# Shaping a minibinder against a DUF86 protein

The binder covers a patch of helices and connecting loops, part hydrophobic and part polar, on a DUF86 domain-containing protein from Planctomycetota. It has 89 residues and meets this surface with its first two helices.

Target sequence: MPRDRSDFKYVWDMLEAAKVVTSLTATKTLAEYEADIALRYAVERGVEIIGEAARGVSDDFREKHHNIPWSAIIATRHIIAHEYGDLQHDKLWRIATTHIPSLMTQLEAIIATNPPPRSN

Starting binder: SEAEQRAADAFMSDVLDVAISRLEALLRAHPEEDVEERASEILSYALALGRRTEEGTEFASRLLRFLRGHDGEVADRVRERGRELAPQL

Here is the predicted structure of the unmutated complex.
């Protein structure tokens, strides 16, 4: 049986998607992003995956790691759904290039400390 | 840490900007049934985020000014929902 209900699994899924978003944007400018629909779709989908995985993380885990803005991450998924209209691309670009890399660093730290280190 | 809290606040603030922009686009498009449900959902998340940031009062004021500038049944329902979620506005 897969361990897809584990908080660690969801955090890993968030981290992997955050790495993809960061990699997609690392060599681009806003102008290139606005001009490249395939890049925009990939970044939008990556951010949605992060938010979807964050929904799977337990309340206890979220409380333990309250420096991560879980509500904002989850809300971003709901706000940018692809059902209608133009998204303000520069605003999502700022999230993808500023906040997702910071989140990636926080998630890496969580994974690095799990399992807990042995007592001396 | 203070730096992590500032980063989290900035993230929340930028999500609020996306939420307002998305709501403006949805209300401008006017496909009533789909727009009302999505606008109400976006409003609910934005108001919840606004309560947790120093921009909370400013966001609520911006949203109310935006809603006063719209006519129609969808805008009225979204305004009513907003008043229920943030009655001090």
């Amino acid at each position: 049986m897969p361990r897809d209900r584990s908080d660690f699994k969801y955090v890993w899924d968030m981290l992997e998607a955050a790495k993809v978003v960061t990699s997609l944007t690392a060599t681009k400018t806003l102008a290139e992003y606005e001009a490249d629909i395939a890049l925009r779709y990939a970044v939008e989908r990556g951010v949605e995956i992060i938010g979807e995985a964050a929904r799977g993380v337990s309340d206890d885990f979220r409380e333990k790691h309250h420096n991560i803005p879980w509500s904002a991450i989850i809300a971003t998924r709901h706000i940018i759904a692809h059902e209608y209209g133009d998204l303000q691309h520069d605003k999502l670009w700022r999230i993808a290039t500023t906040h997702i890399p910071s989140l990636m660093t926080q998630l890496e730290a969580i994974i690095a400390t799990n399992p807990p280190p042995r007592s001396n | 840490s203070e730096a992590e809290q500032r980063a989290a606040d900035a993230f929340m603030s930028d999500v609020l900007d996306v939420a307002i922009s998305r709501l403006e686009a949805l209300l401008r498009a006017h496909p009533e049934e789909d727009v009302e449900e999505r606008a109400s959902e976006i409003l609910s998340y934005a108001l919840a985020l606004g309560r947790r940031t120093e921009e909370g009062t400013e966001f609520a004021s911006r949203l109310l000014r935006f809603l006063r500038g719209h006519d129609g049944e969808v805008a009225d329902r979204v305004r009513e929902r907003g008043r229920e979620l943030a009655p001090q506005l």

All structures and outcomes here are computed predictions, not laboratory measurements. Replacements are always in the binder. Unless stated otherwise, residues mentioned with numbers up to 45 are the binder's, and higher ones are the target's.

## D17E + I20V

On the first helix, Asp17 forms a salt bridge with the target's Arg94, while Ile20 has no steady partner. What happens when the first lengthens and the second shrinks?

The modelled interaction gets much stronger, and this mutant becomes the current lead. Glu17 hydrogen-bonds to Gln88 and touches Lys91, while Val20 stays uninvolved. The binder shifts, bringing Phe11 against Thr76 and Met12 against Ser71 and Ala75. This reseating may explain the gain, though neither replacement is tested alone.

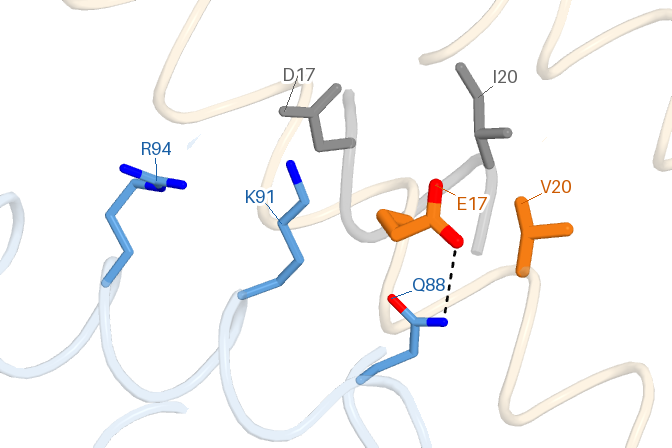
D17E + I20V with Gln88, Lys91 and Arg94; old side chains are gray, new ones orange and target residues blue. Each close-up shows one of several predicted models, with close polar atoms joined by dashes; the text counts only contacts that most of the models share.

## D14H + I42Y

Asp14 pairs with Lys91 and Arg94, and Ile42, on the second helix, touches His78. Do rings suit these positions?

The mutant scores far below the current lead. His14 keeps a hydrogen bond to His99 but loses both salt bridges, and Tyr42 still meets His78. Lost charge or added bulk could be responsible.

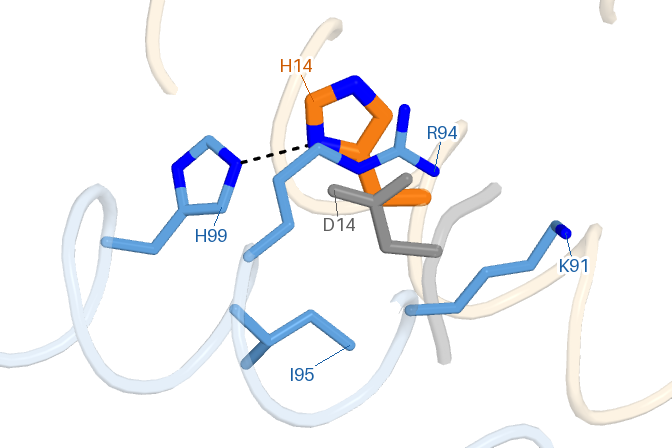
D14H with the target's Lys91, Arg94, Ile95 and His99.

## E4Y + F11I

Glu4 touches Asn67, while Phe11 nestles among Pro69, Ala72, Ile73, Thr76, Ile95 and His99. What if position 4 gains a ring and position 11 loses one?

The pair is predicted to weaken binding. Tyr4 adds hydrogen bonds to the target's backbone, but Ile11 reaches only Ala72 and His99, probably leaving the pocket underfilled.

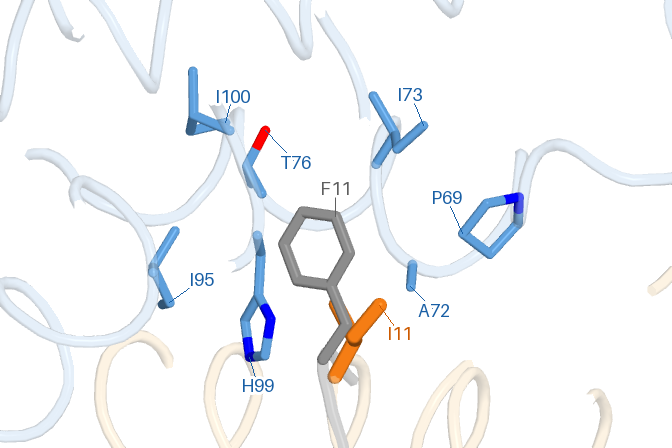
F11I amid target residues including Pro69, Ile73 and Ile95.

## L26R + E41D

Leu26 rests against Tyr84, and Glu41 pairs with Arg77 and hydrogen-bonds to His78. How do a new positive charge and a shorter acid fare?

They are predicted to strengthen binding, and both are carried forward. Arg26 lies against Ile80, and Asp41 keeps His78 but gives up the salt bridge. Arg38 gains a hydrogen bond to Arg77's backbone and Val15 reaches Ile79, suggesting a closer fit along this stretch.

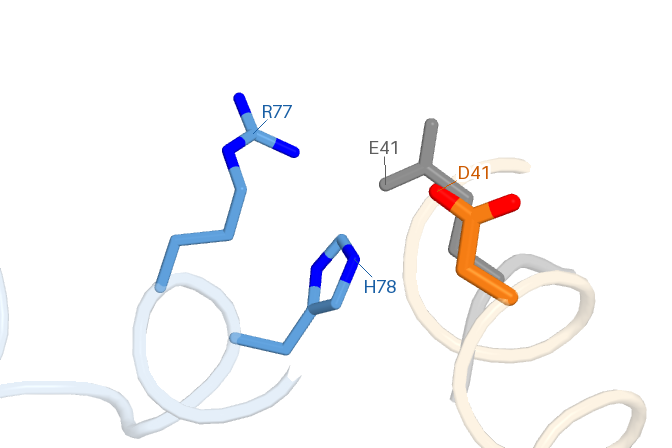
E41D with the target's Arg77 and His78.

## A19P + I42V

Ala19 grazes His78 and Ile79, and Ile42 leans on His78. Can proline and valine stand in?

This mutant scores far below the current lead, and the binder cannot be placed reliably. Proline lacks the backbone hydrogen that a helix needs, making it the likelier cause.

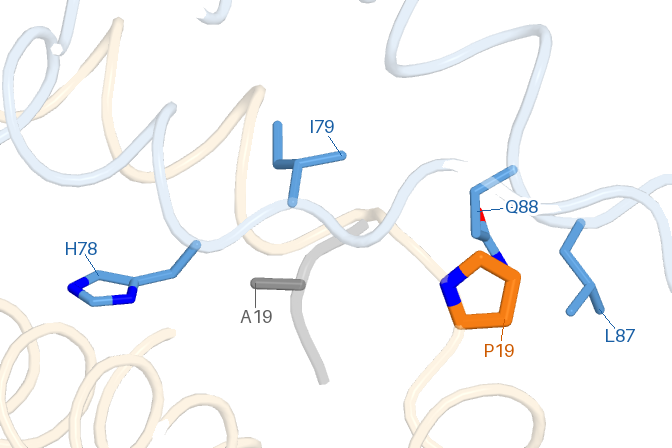
A19P laid onto the earlier design's pose, near the target's His78, Ile79, Leu87 and Gln88.

## F11Y + S21W

Phe11 fills its pocket, and Ser21 hydrogen-bonds to Gln88. What does enlarging both do?

Predicted binding is about the same, so the current lead stays. Tyr11 keeps most pocket contacts and Trp21 still bonds to Gln88, so both apparently preserve the old roles.

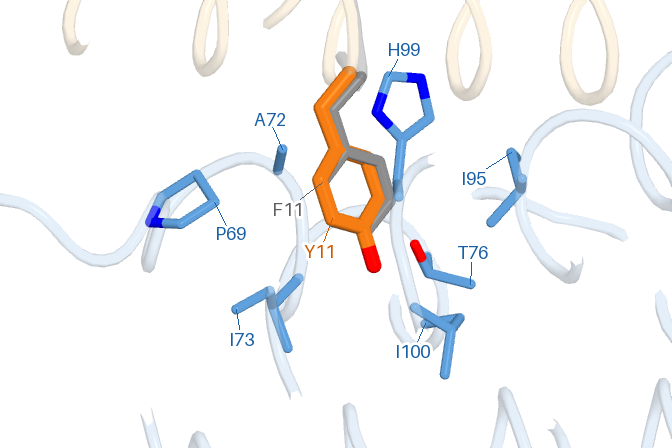
F11Y amid target residues including Pro69, Ile73 and His99.

## D14L + D41L

Asp14 bonds to Arg94 and His99, and Asp41 to His78. What if both become leucine?

The mutant scores level with the current lead and is not kept. Leu14 lies against Lys91, Arg94 and Ile95, while Leu41 only brushes the target. Nonpolar contact may offset the lost polar bonds.

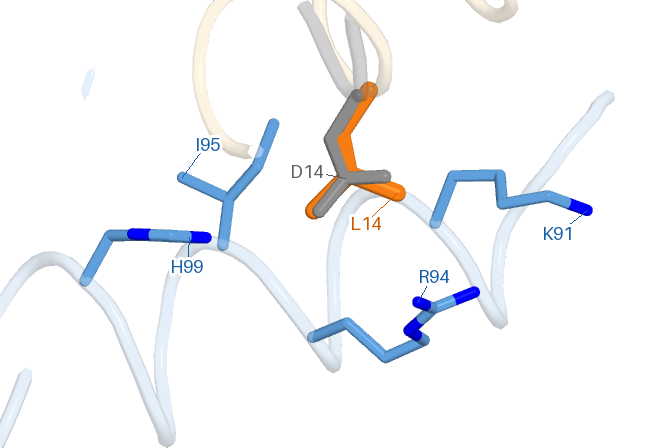
D14L with the target's Lys91, Arg94, Ile95 and His99.

## E17K + A29M

Glu17 contacts Gln88 and Lys91, whereas Ala29 has no regular partner. Do a reversed charge and a methionine matter?

The modelled interaction hardly changes, and neither is adopted. Lys17 loses Gln88 but still touches Lys91, and Met29 finds no lasting contact. An acid at position 17 therefore seems dispensable.

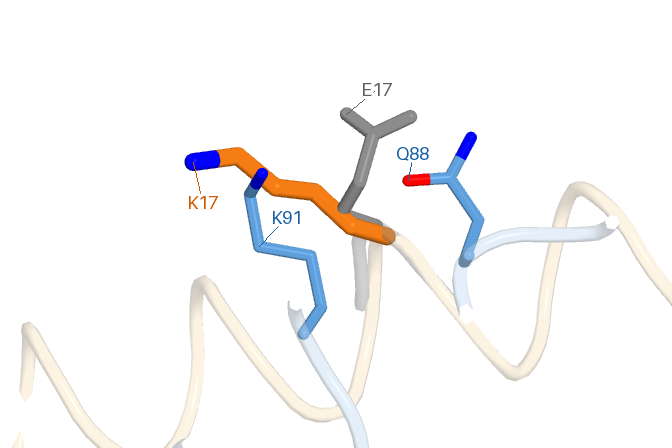
E17K with the target's Gln88 and Lys91.

## R22E + Y45A

Arg22 pairs with the target's Glu44 and bonds to the backbone of Ile80 and Leu87, while Tyr45 covers Ser71 and Ala75. How do glutamate and alanine compare?

They are predicted to destabilize the complex. Glu22 touches Ile80 and Ala81 without those bonds, and Ala45 keeps only Ser71. Either loss could contribute.

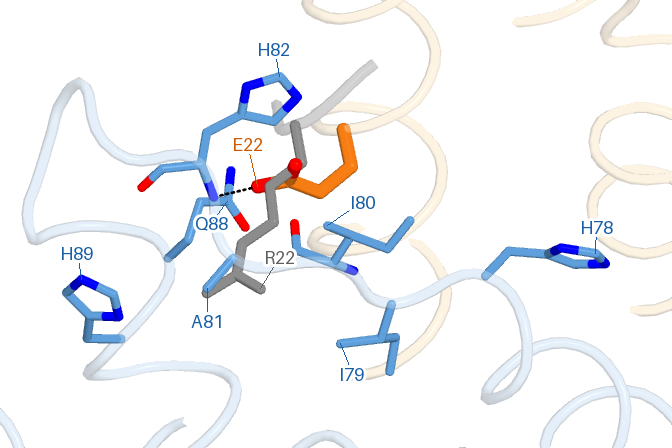
R22E near target residues including Ile80, Ala81 and His82.

## R38Y + D41E

Arg38 bonds to the backbone of Arg77 and His78, and Asp41 also engages His78. What follows from adding tyrosine and restoring glutamate?

The modelled interaction gets weaker. Glu41 regains its Arg77 salt bridge, but Tyr38 holds only His78. Arginine's backbone bonding may be worth more than that bridge.

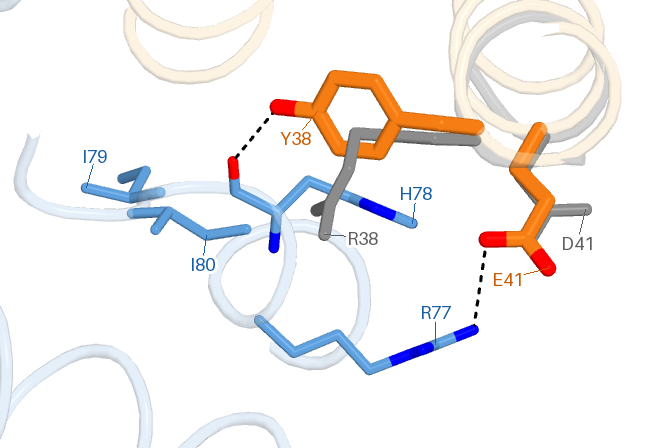
R38Y + D41E with the target's Arg77, His78, Ile79 and Ile80.

## A10L + Y45V

Ala10 skims His99, and Tyr45 lies over Ser71 and Ala75. What comes of enlarging one and trimming the other?

The mutant scores below the current lead. Leu10 meets His99 and Val45 touches Ser71 and Ala72, but Phe11 and Met12 lose contacts. The same losses accompany Y45A, hinting that tyrosine helps seat them.

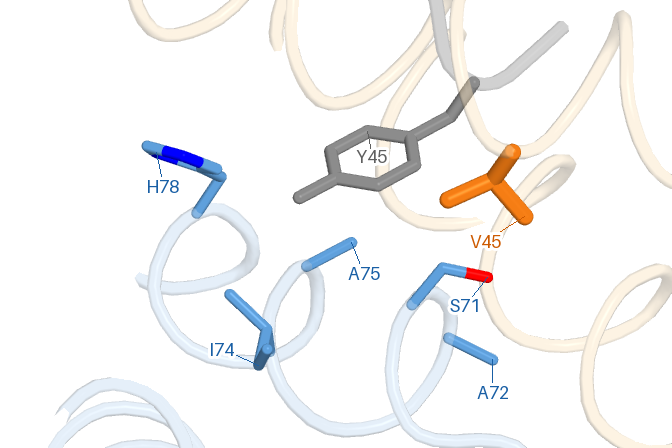
Y45V near target residues including Ser71, Ala72 and Ala75.

## A8R + E17L

Ala8 sits against Pro69, and Glu17 hydrogen-bonds to Gln88. Do arginine and leucine suit these sites?

Together they are predicted to weaken binding. Arg8 adds a bond to Asn67's backbone, while Leu17 keeps only Lys91. Since Lys17 also loses Gln88 without penalty, crowding at position 8 is a plausible cause.

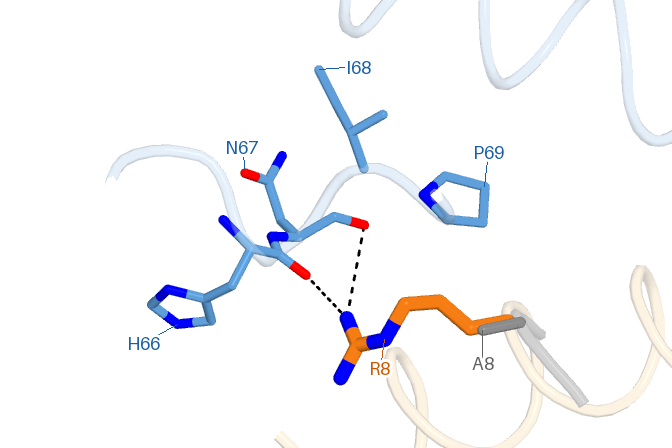
A8R with the target's His66, Asn67, Ile68 and Pro69.

## A19Y + R26F

Ala19 lies just within reach of His78, and Arg26 touches Ile80. What do aromatic rings bring?

The modelled interaction gets much weaker. Tyr19 hydrogen-bonds to His78, but Phe26 merely grazes Tyr84, Leu23 leaves Ile80, and Arg38 loses its Arg77 bond. The rings may disturb the fit along the target's loop.

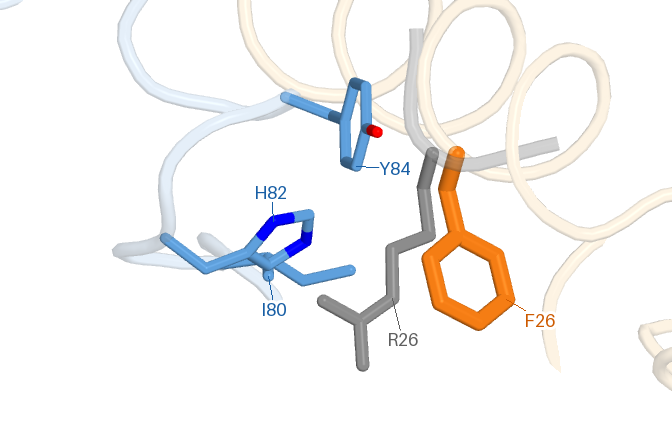
R26F with the target's Ile80, His82 and Tyr84.

## A19Q + I42M

Ala19 and Ile42 both border His78. How do long, flexible side chains do there?

They are predicted to destabilize the complex. Gln19 bonds to Ala75's backbone, but Met42 has no stable contact, and Val15 and Val18 lose Ile79. Position 19 may have little room to spare.

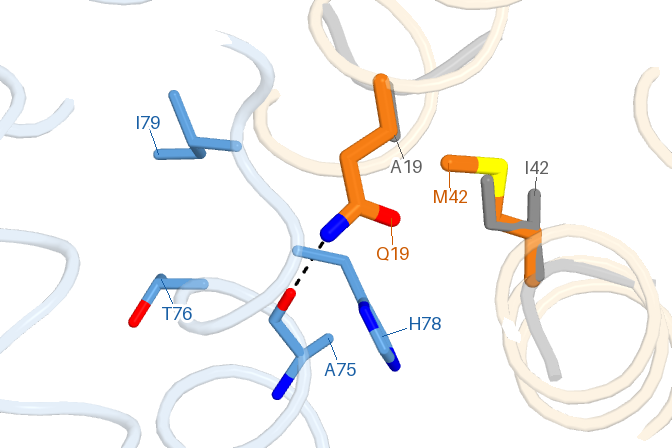
A19Q + I42M with the target's Ala75, Thr76, His78 and Ile79.

## S21M + A29Y

Ser21 hydrogen-bonds to Gln88, and Ala29 makes no steady contact. What does a longer reach do?

This mutant scores below the current lead. Met21 touches Leu87 and Gln88, and Tyr29 reaches Tyr84, but positions 17 and 21 both stop bonding to Gln88. E17K + A29M loses those bonds harmlessly, so the contacts leave this result unexplained.

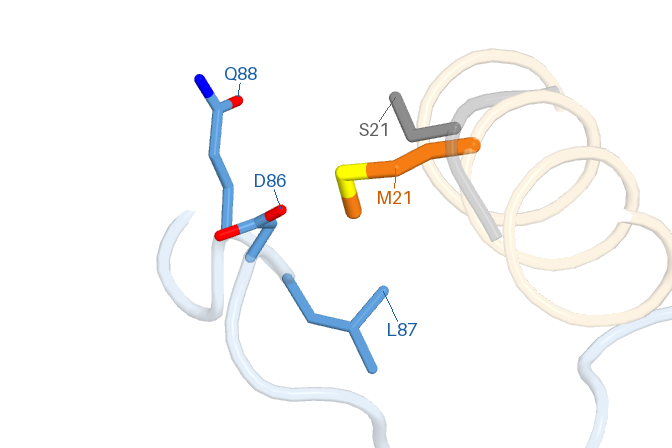
S21M with the target's Asp86, Leu87 and Gln88.

## A8I + D14E

Ala8 meets Pro69, while Asp14 engages Arg94, Ile95 and His99. What if each grows but keeps its character?

The pair is predicted to weaken binding greatly. Both keep their partners, so their own contacts offer little explanation. Losses at Val18, Leu23 and Arg38 suggest that extra bulk nudges the binder out of place.

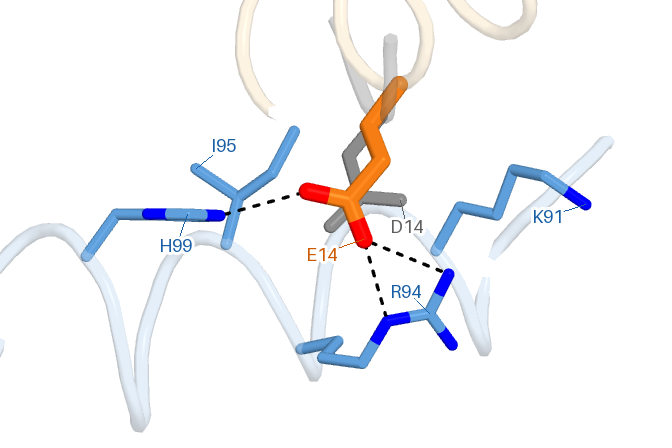
D14E with the target's Lys91, Arg94, Ile95 and His99.

## M12W + V18I

Met12 covers Ser71, Ala72 and Ala75, and Val18 sits among Ile79, Gln88, Lys91 and Leu92. How do larger hydrophobic residues fare?

They score far below the current lead. Trp12 gains no partners, Ile18 loses Ile79, and Phe11, Val15 and Arg22 shed contacts. The interface is probably overfilled.

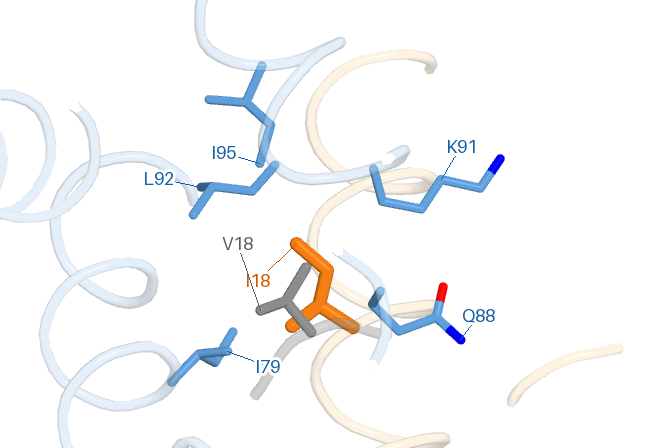
V18I among target residues including Ile79, Lys91 and Leu92.

## D14P + L23H

Asp14 pairs with Arg94, and Leu23 rests on Ile80. What happens with proline and histidine?

They are predicted to destabilize the complex severely, leaving no dependable bound arrangement. Proline probably disrupts the first helix, although histidine may contribute.

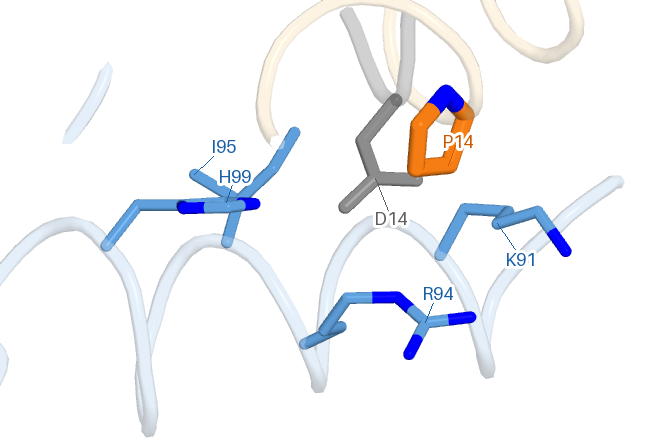
D14P laid onto the earlier design's pose, near the target's Lys91, Arg94, Ile95 and His99.

## What this target wants

The best design carries D17E + I20V + L26R + E41D. It scores far above the start, and its interface is predicted with confidence.

Final binder: SEAEQRAADAFMSDVLEVAVSRLEARLRAHPEEDVEERASDILSYALALGRRTEEGTEFASRLLRFLRGHDGEVADRVRERGRELAPQL

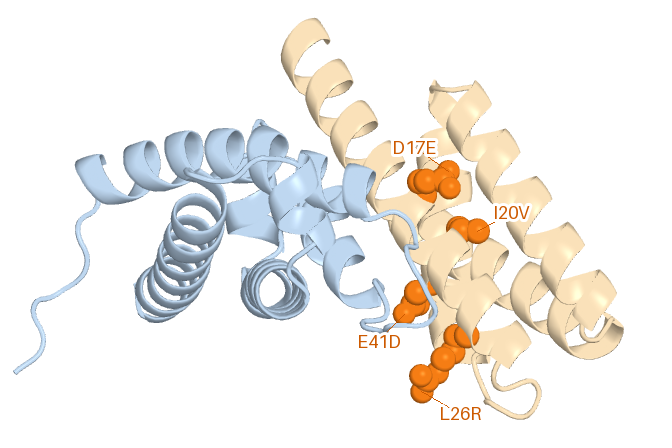
The final complex, with the target pale blue, the binder pale orange and changed side chains as orange spheres.

Because replacements come in pairs, preferences at single positions are inferences. The predictions favor a snug hydrophobic center: an aromatic ring at position 11, with Met12, Val15 and Val18 alongside and Tyr45 over Ser71 and Ala75. They also favor arginines at 22 and 38 that bond to the target's backbone, Leu23 and Arg26 against Ile80, and Asp41 and Ile42 beside His78.

Positions 14, 17, 21 and 41 supply polar contacts, though each tolerates a quite different residue in at least one pairing. The predictions argue against proline in the first helix, enlarging Ala8 or Ala19, adding bulk at 12 and 18 together, and shrinking the rings at 11 or 45.